The starting design is a 77-residue minibinder that rests its first and third helices against ribonuclease VapC from Alphaproteobacteria.

Starting binder: MTSKEIFEEYAKEEDKADEADSLEEAVKVAEKYGKKIEKLMGESEWADRAFRLIKFEKEFAPYKFEIRRARLREENQ

Target: MTIAVDASAIVAILLNEPEKNAFTLTLSASERLIMSPVGYWEAAIRIRQLHGDAGILRLDRLIAALDIAIMPASETTARLAAGAEAQFGKRTPAKLNLGDCFAYALAKESDAPLLFKGDDFGQTDLIPALPA

This is the structural model for those sequences.
Amino acid sequence: MTIAVDASAIVAILLNEPEKNAFTLTLSASERLIMSPVGYWEAAIRIRQLHGDAGILRLDRLIAALDIAIMPASETTARLAAGAEAQFGKRTPAKLNLGDCFAYALAKESDAPLLFKGDDFGQTDLIPALPA
Amino acid sequence: MTSKEIFEEYAKEEDKADEADSLEEAVKVAEKYGKKIEKLMGESEWADRAFRLIKFEKEFAPYKFEIRRARLREENQ
């Protein structure tokens, strides 16, 4: 089974947040892990701000350890992300940001559940990879 | 024990080492459970990934603890 991974889940693992163990268990049990290139970018920006270049090394090593595929974004991806912004964006209860919309698009394109932290994706039609 | 059960035990013991702020314990836990998972290598992609995650945690444990201690020193100054 394929799981799409949002930046929020990766950051939670790297920052040792309370969800870390549930997330790593979920990710380790999947056959295939995929991530939006915008999600990687978002995680990298956040981690560099907090931990510098050594943090980026940890991020890249975690991605390699999990064997996460960073998937190319296509015109189809961009159109799905634009639709996600219209339906679930900042002006809506879900309040998805730019990176969230691309995580949504990837999950929809791949027919995959999404692993994420927080409540925002729960306001969407995505299937969560970690049930509540 | 399955590799999932072994990883669940690892996660609990790693949390204890983290709460104790003990690099020595974190390394011991990673080595112990890494050996347990290693016996299951090749049985599934799950076992292989669990092993890689434990190695990742061992490799970066010194770094994680040093970052935390540096932040605490800054906050206490």
């Amino acid at each position: 089974m394929t799981i799409a991974v949002d930046a929020s889940a990766i950051v939670a693992i790297l920052l040792n947040e309370p969800e870390k163990n549930a997330f790593t268990l979920t990710l380790s049990a999947s056959e295939r892990l995929i991530m939006s290139p915008v999600g990687y970018w978002e995680a990298a920006i956040r981690i560099r701000q907090l931990h510098g270049d050594a943090g980026i090394l940890r991020l890249d090593r975690l991605i390699a350890a999990l064997d996460i595929a960073i998937m190319p974004a296509s015109e189809t991806t961009a159109r799905l992300a634009a639709g996600a912004e219209a339906q679930f964006g900042k002006r809506t209860p879900a309040k998805l940001n730019l990176g969230d919309c691309f995580a949504y698009a990837l999950a929809k394109e791949s027919d995959a559940p999404l692993l994420f932290k927080g409540d925002d994706f729960g306001q969407t039609d995505l299937i969560p990879a970690l049930p509540a | 024990m399955t590799s999932k059960e072994i990883f669940e035990e690892y996660a609990k013991e790693e949390d204890k080492a983290d709460e104790a702020d003990s690099l020595e314990e974190a390394v011991k836990v990673a080595e112990k459970y890494g050996k347990k998972i290693e016996k299951l290598m090749g049985e599934s992609e799950w076992a292989d990934r669990a092993f890689r995650l434990i190695k990742f945690e061992k490799e970066f444990a010194p770094y994680k603890f040093e970052i935390r201690r540096a932040r605490l020193r800054e906050e206490n100054q």

Helix 1 lies along the target's Lys20, Asn21 and Leu25, while helix 3 reaches from target Ser28 and Leu66 across Arg58 to His51. The structures and binding outcomes described here are all computed predictions, not measurements. Each step mutates the template, meaning the best design so far.

## Step 1: Asp15Thr

Q: Binder Asp15, in helix 1, hydrogen-bonds to target Asn21. What does Asp15Thr do?

A: Predicted affinity increases, and the mutation joins the template. Thr15 keeps the hydrogen bond, so the contacts alone do not explain the gain.

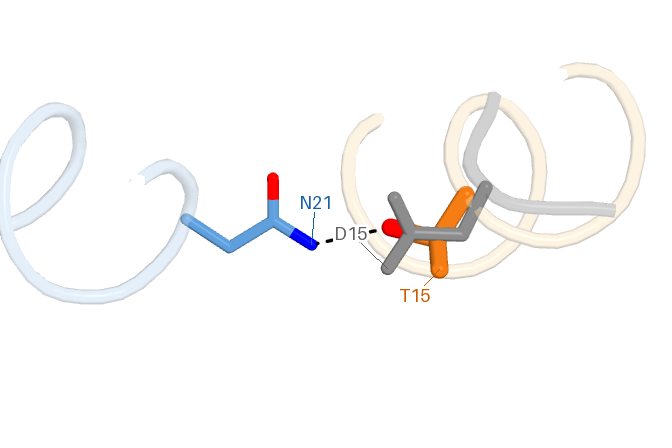
Asp15Thr beside target Asn21, with the old side chain gray, the new one orange and target residues blue. The close-ups each come from a single predicted structure, whose polar contacts are dashed; the text follows the consensus of the predictions, so the two can differ.

## Step 2: Glu14Met

Q: Glu14, in binder helix 1, forms a salt bridge with target Lys20. How does Glu14Met fare?

A: Computed binding goes up sharply, and Met14 is kept. It packs against target Asn21, while binder Asp18 leaves target Asn16 to pair with Lys20. The design probably benefits from adding packing while a neighbor takes over the salt bridge.

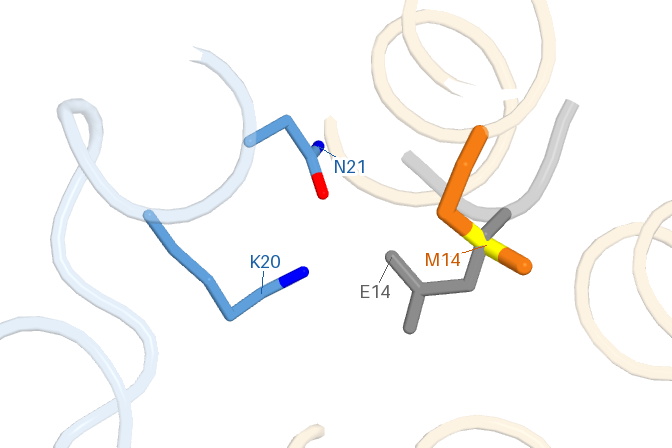
Glu14Met with target Lys20 and Asn21.

## Step 3: Lys64Leu

Q: In helix 3, Lys64 touches target Asn16, bonds to it through the backbone and sits near target Lys20. What follows from Lys64Leu?

A: The mutation is predicted to boost binding and is carried forward. Leu64 preserves both Asn16 contacts, so the likely benefit is relief from repulsion between two lysines.

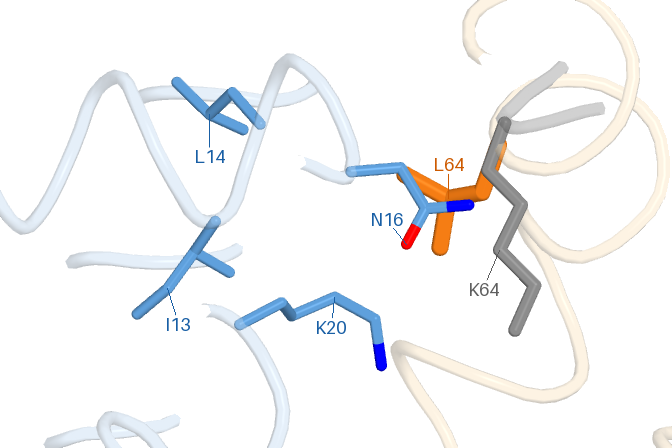
Lys64Leu among target Ile13, Leu14, Asn16 and Lys20.

## Step 4: Glu57Asp/Arg71Lys

Q: Also in helix 3, Glu57 pairs with target Lys20, while Arg71 bonds to the backbone of target Leu15 and Asn16 and touches Glu17. Does Glu57Asp/Arg71Lys matter?

A: Predicted affinity is about the same, and the template stands. Asp57 retains the salt bridge, while Lys71 only grazes Glu17, suggesting that the arginine's hydrogen bonds are dispensable here.

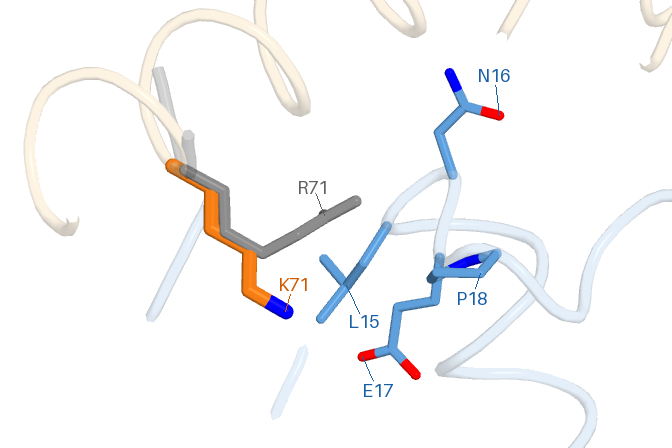
Arg71Lys near target Leu15, Asn16, Glu17 and Pro18.

## Step 5: Phe60Val

Q: Phe60, in binder helix 3, lies against target Arg58 and Arg61. What happens with Phe60Val?

A: Computed binding hardly moves, so Phe60 stays. Valine still reaches Arg58, which binder Phe56 now touches too, perhaps making up for the missing ring.

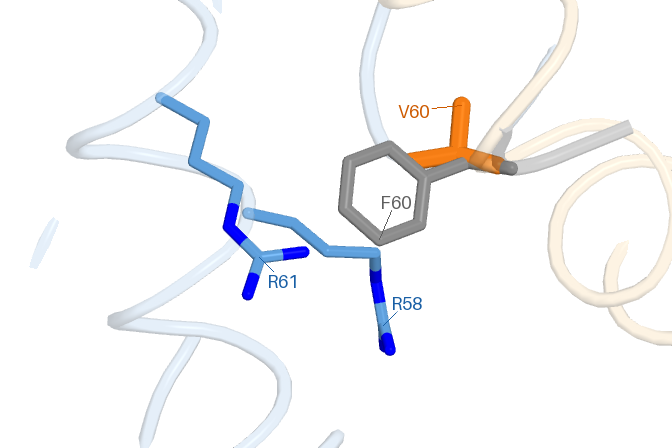
Phe60Val with target Arg58 and Arg61.

## Step 6: Phe65Tyr

Q: The binder's Phe65, in helix 3, just brushes target Asn16. What does the added hydroxyl of Phe65Tyr do?

A: It leaves predicted affinity essentially unchanged and is not adopted. Tyrosine is equally peripheral, apparently finding no target partner for its hydroxyl.

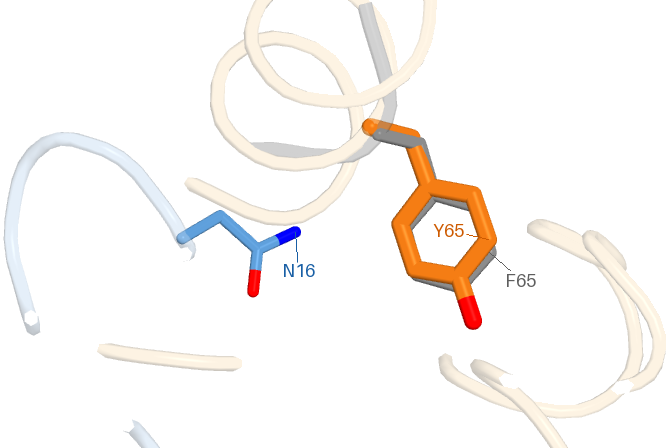
Phe65Tyr near target Asn16.

## Step 7: Trp46Phe/Phe60Ile

Q: Early in helix 3, Trp46 bonds to the backbone of target Ala29 and Ser30 and packs against Ala29 and Glu31. Binder Phe60 contacts target Arg58 and Arg61. How does Trp46Phe/Phe60Ile compare?

A: Predicted affinity decreases, and both mutations are dropped. Phe46 touches target Ser28 and Ala29 without hydrogen bonds, and Ile60 keeps only Arg58. Either change, or their combination, could be responsible.

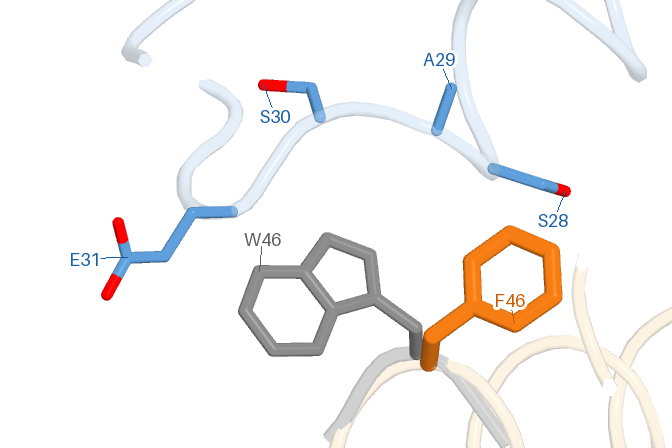
Trp46Phe beside target Ser28, Ala29, Ser30 and Glu31.

## Step 8: Leu64Met

Q: Binder Leu64 meets target Asn16 through packing and a backbone hydrogen bond. What comes of Leu64Met?

A: Computed binding holds about level, and leucine remains. Methionine keeps those contacts and adds target Leu14, so either uncharged side chain seems adequate.

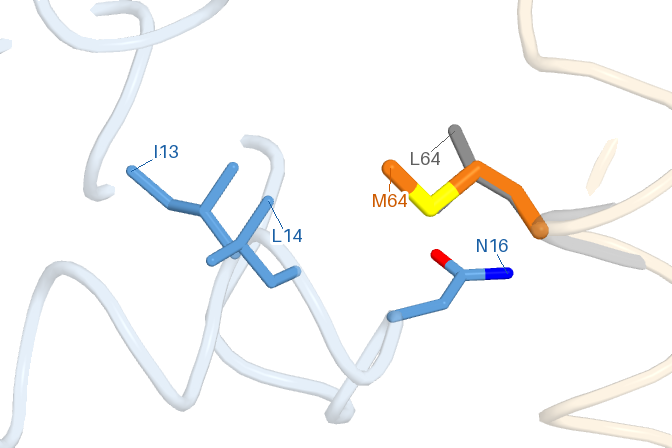
Leu64Met with target Ile13, Leu14 and Asn16.

## Step 9: Ala11Trp

Q: Ala11, in binder helix 1, sits against target Leu25. What is the effect of Ala11Trp?

A: It is predicted to diminish binding, so alanine stays. Tryptophan touches target Asn21, Thr24 and Leu25, but binder Phe7 and Glu8 lose packing contacts and Thr15 loses its hydrogen bond. The bulky ring probably disturbs how the helix sits.

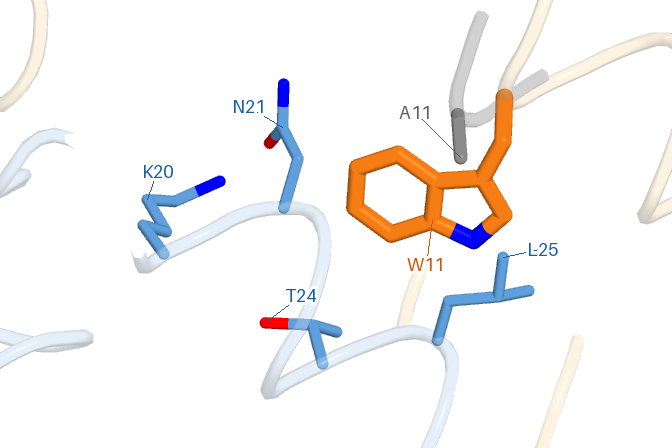
Ala11Trp among target Lys20, Asn21, Thr24 and Leu25.

## Step 10: Arg52Gly

Q: Arg52, in binder helix 3, packs against target Ala65 and hydrogen-bonds to its backbone. Where does Arg52Gly lead?

A: Computed binding goes down, and the template keeps arginine. Gly52 scarcely reaches Ala65. Lost packing and glycine's tendency to loosen helices are both plausible causes.

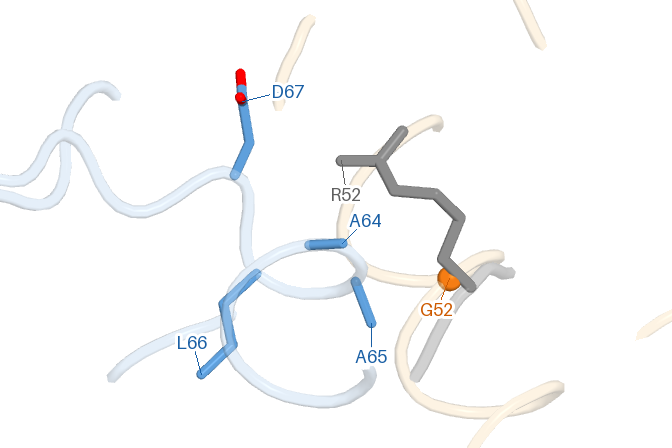
Arg52Gly near target Ala64, Ala65, Leu66 and Asp67.

## Step 11: Glu59Met

Q: Helix 3 places Glu59 in a salt bridge with target Arg61. How does the design respond to Glu59Met?

A: Predicted affinity barely shifts, and Glu59 is retained. Methionine makes only glancing contact with Arg61, which suggests that the salt bridge contributes little overall.

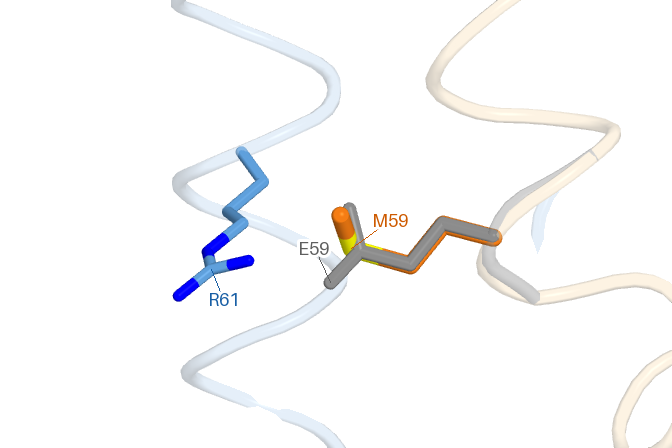
Glu59Met beside target Arg61.

## Step 12: Leu53Ser

Q: Leu53, in binder helix 3, nestles against target Ser28 and Leu66. What does Leu53Ser bring?

A: Predicted affinity decreases, so leucine stays. Serine hydrogen-bonds to Ser28 but gives up the packing, and that polar bond probably cannot repay the lost hydrophobic contact with Leu66.

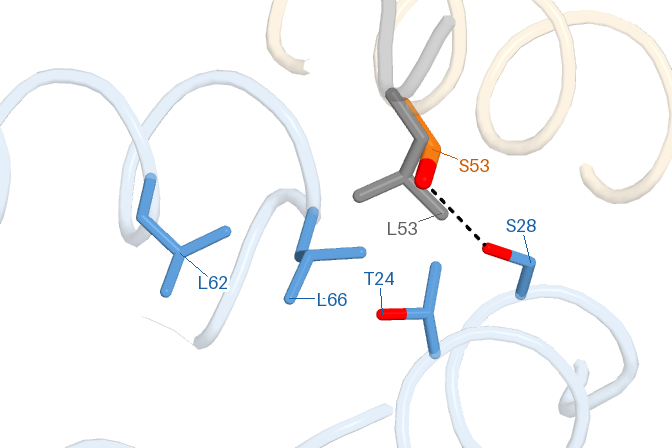
Leu53Ser among target Thr24, Ser28, Leu62 and Leu66.

## Step 13: Asp18Arg/Ile67Leu

Q: Asp18 in helix 1 hydrogen-bonds to target Asn21, and Ile67 in helix 3 contacts target Leu15 and His51. What about Asp18Arg/Ile67Leu?

A: Computed binding goes down steeply, and the pair is discarded. Leu67 keeps the same partners, while Arg18 bonds to target Asn16 instead. A positive charge near target Lys20 is a plausible cause, although neither mutation is tested alone.

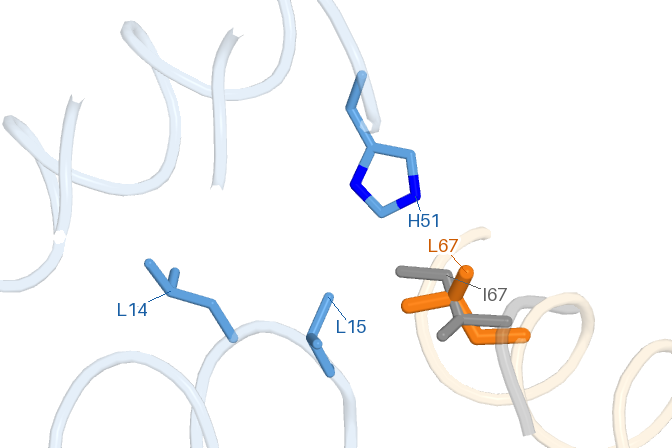
Ile67Leu with target Leu14, Leu15 and His51.

## Step 14: Trp46Leu/Tyr63Glu

Q: Binder Trp46 engages target Ala29, Ser30 and Glu31. Farther along helix 3, Tyr63 packs and hydrogen-bonds with target His51 and Arg58. How does Trp46Leu/Tyr63Glu fare?

A: The pair is predicted to boost binding, and both mutations enter the template. Leu46 touches only Ala29 and Glu63 skims Arg58, while binder Asp18, Phe56 and Leu64 gain contacts with target Lys20, Arg58 and Leu14, respectively. Better seating or attraction between glutamate and arginine may help, but neither mutation can be credited separately.

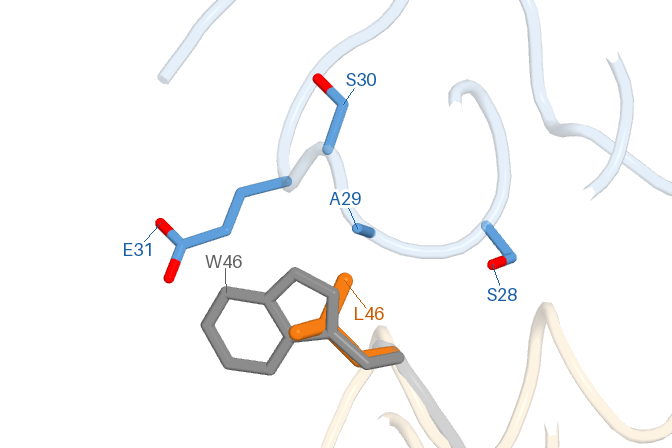
Trp46Leu beside target Ser28, Ala29, Ser30 and Glu31.

## Step 15: Arg52Leu

Q: In this template, Arg52 still packs and hydrogen-bonds with target Ala65. What does Arg52Leu do?

A: Predicted affinity decreases greatly, and the mutation is set aside. The variant cannot be placed reliably on the target, so contacts offer no explanation.

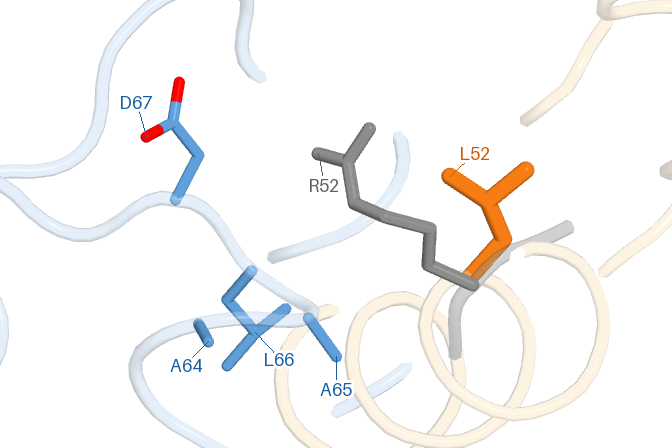
Arg52Leu, overlaid on the template's pose, with target Ala64, Ala65, Leu66 and Asp67.

## Step 16: Arg52Ser

Q: Given the same contacts between binder Arg52 and target Ala65, what happens with Arg52Ser?

A: Computed binding is roughly unchanged, and the template stands. Serine packs against Ala65 without the hydrogen bond. This site may simply prefer a polar side chain able to touch Ala65, which would fit the glycine and leucine results too.

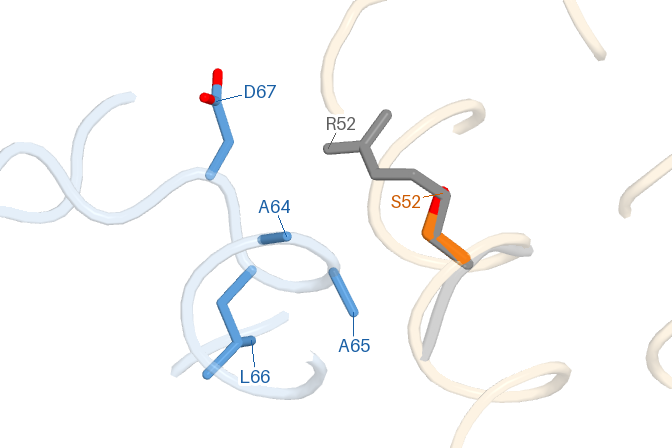
Arg52Ser near target Ala64, Ala65, Leu66 and Asp67.

## What this target wants

The best design carries Glu14Met/Asp15Thr/Trp46Leu/Tyr63Glu/Lys64Leu. Its predicted binding is far stronger than the starting design's, and its interface is modelled with confidence.

Final binder: MTSKEIFEEYAKEMTKADEADSLEEAVKVAEKYGKKIEKLMGESELADRAFRLIKFEKEFAPELFEIRRARLREENQ

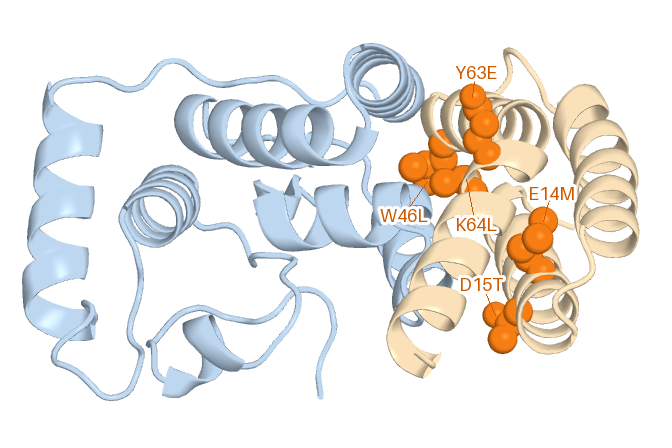
The final complex, with the target pale blue, the binder pale orange and side chains that differ from the start as orange spheres.

On binder helix 1, the predictions favor small Ala11 against target Leu25, with Met14 packing against target Asn21 and Thr15 hydrogen-bonding to it. Around target Lys20, they favor acidic binder residues at 18 and 57 and an uncharged leucine or methionine at 64.

Elsewhere on helix 3, they favor hydrophobic Leu53 against target Leu66, arginine or serine at 52 beside target Ala65, and Leu46 with Glu63 as a pair. Binder Phe7, Arg49 and Phe56 also carry the modelled interface, though they are never varied. Positions 59, 60 and 65 tolerate the single mutations tried, as 57 and 71 tolerate their joint, charge-preserving swap.

The predictions argue against lysine at 64, tryptophan at 11, serine at 53, and glycine or leucine at 52. They also disfavor the combinations Trp46Phe/Phe60Ile and, more strongly, Asp18Arg/Ile67Leu.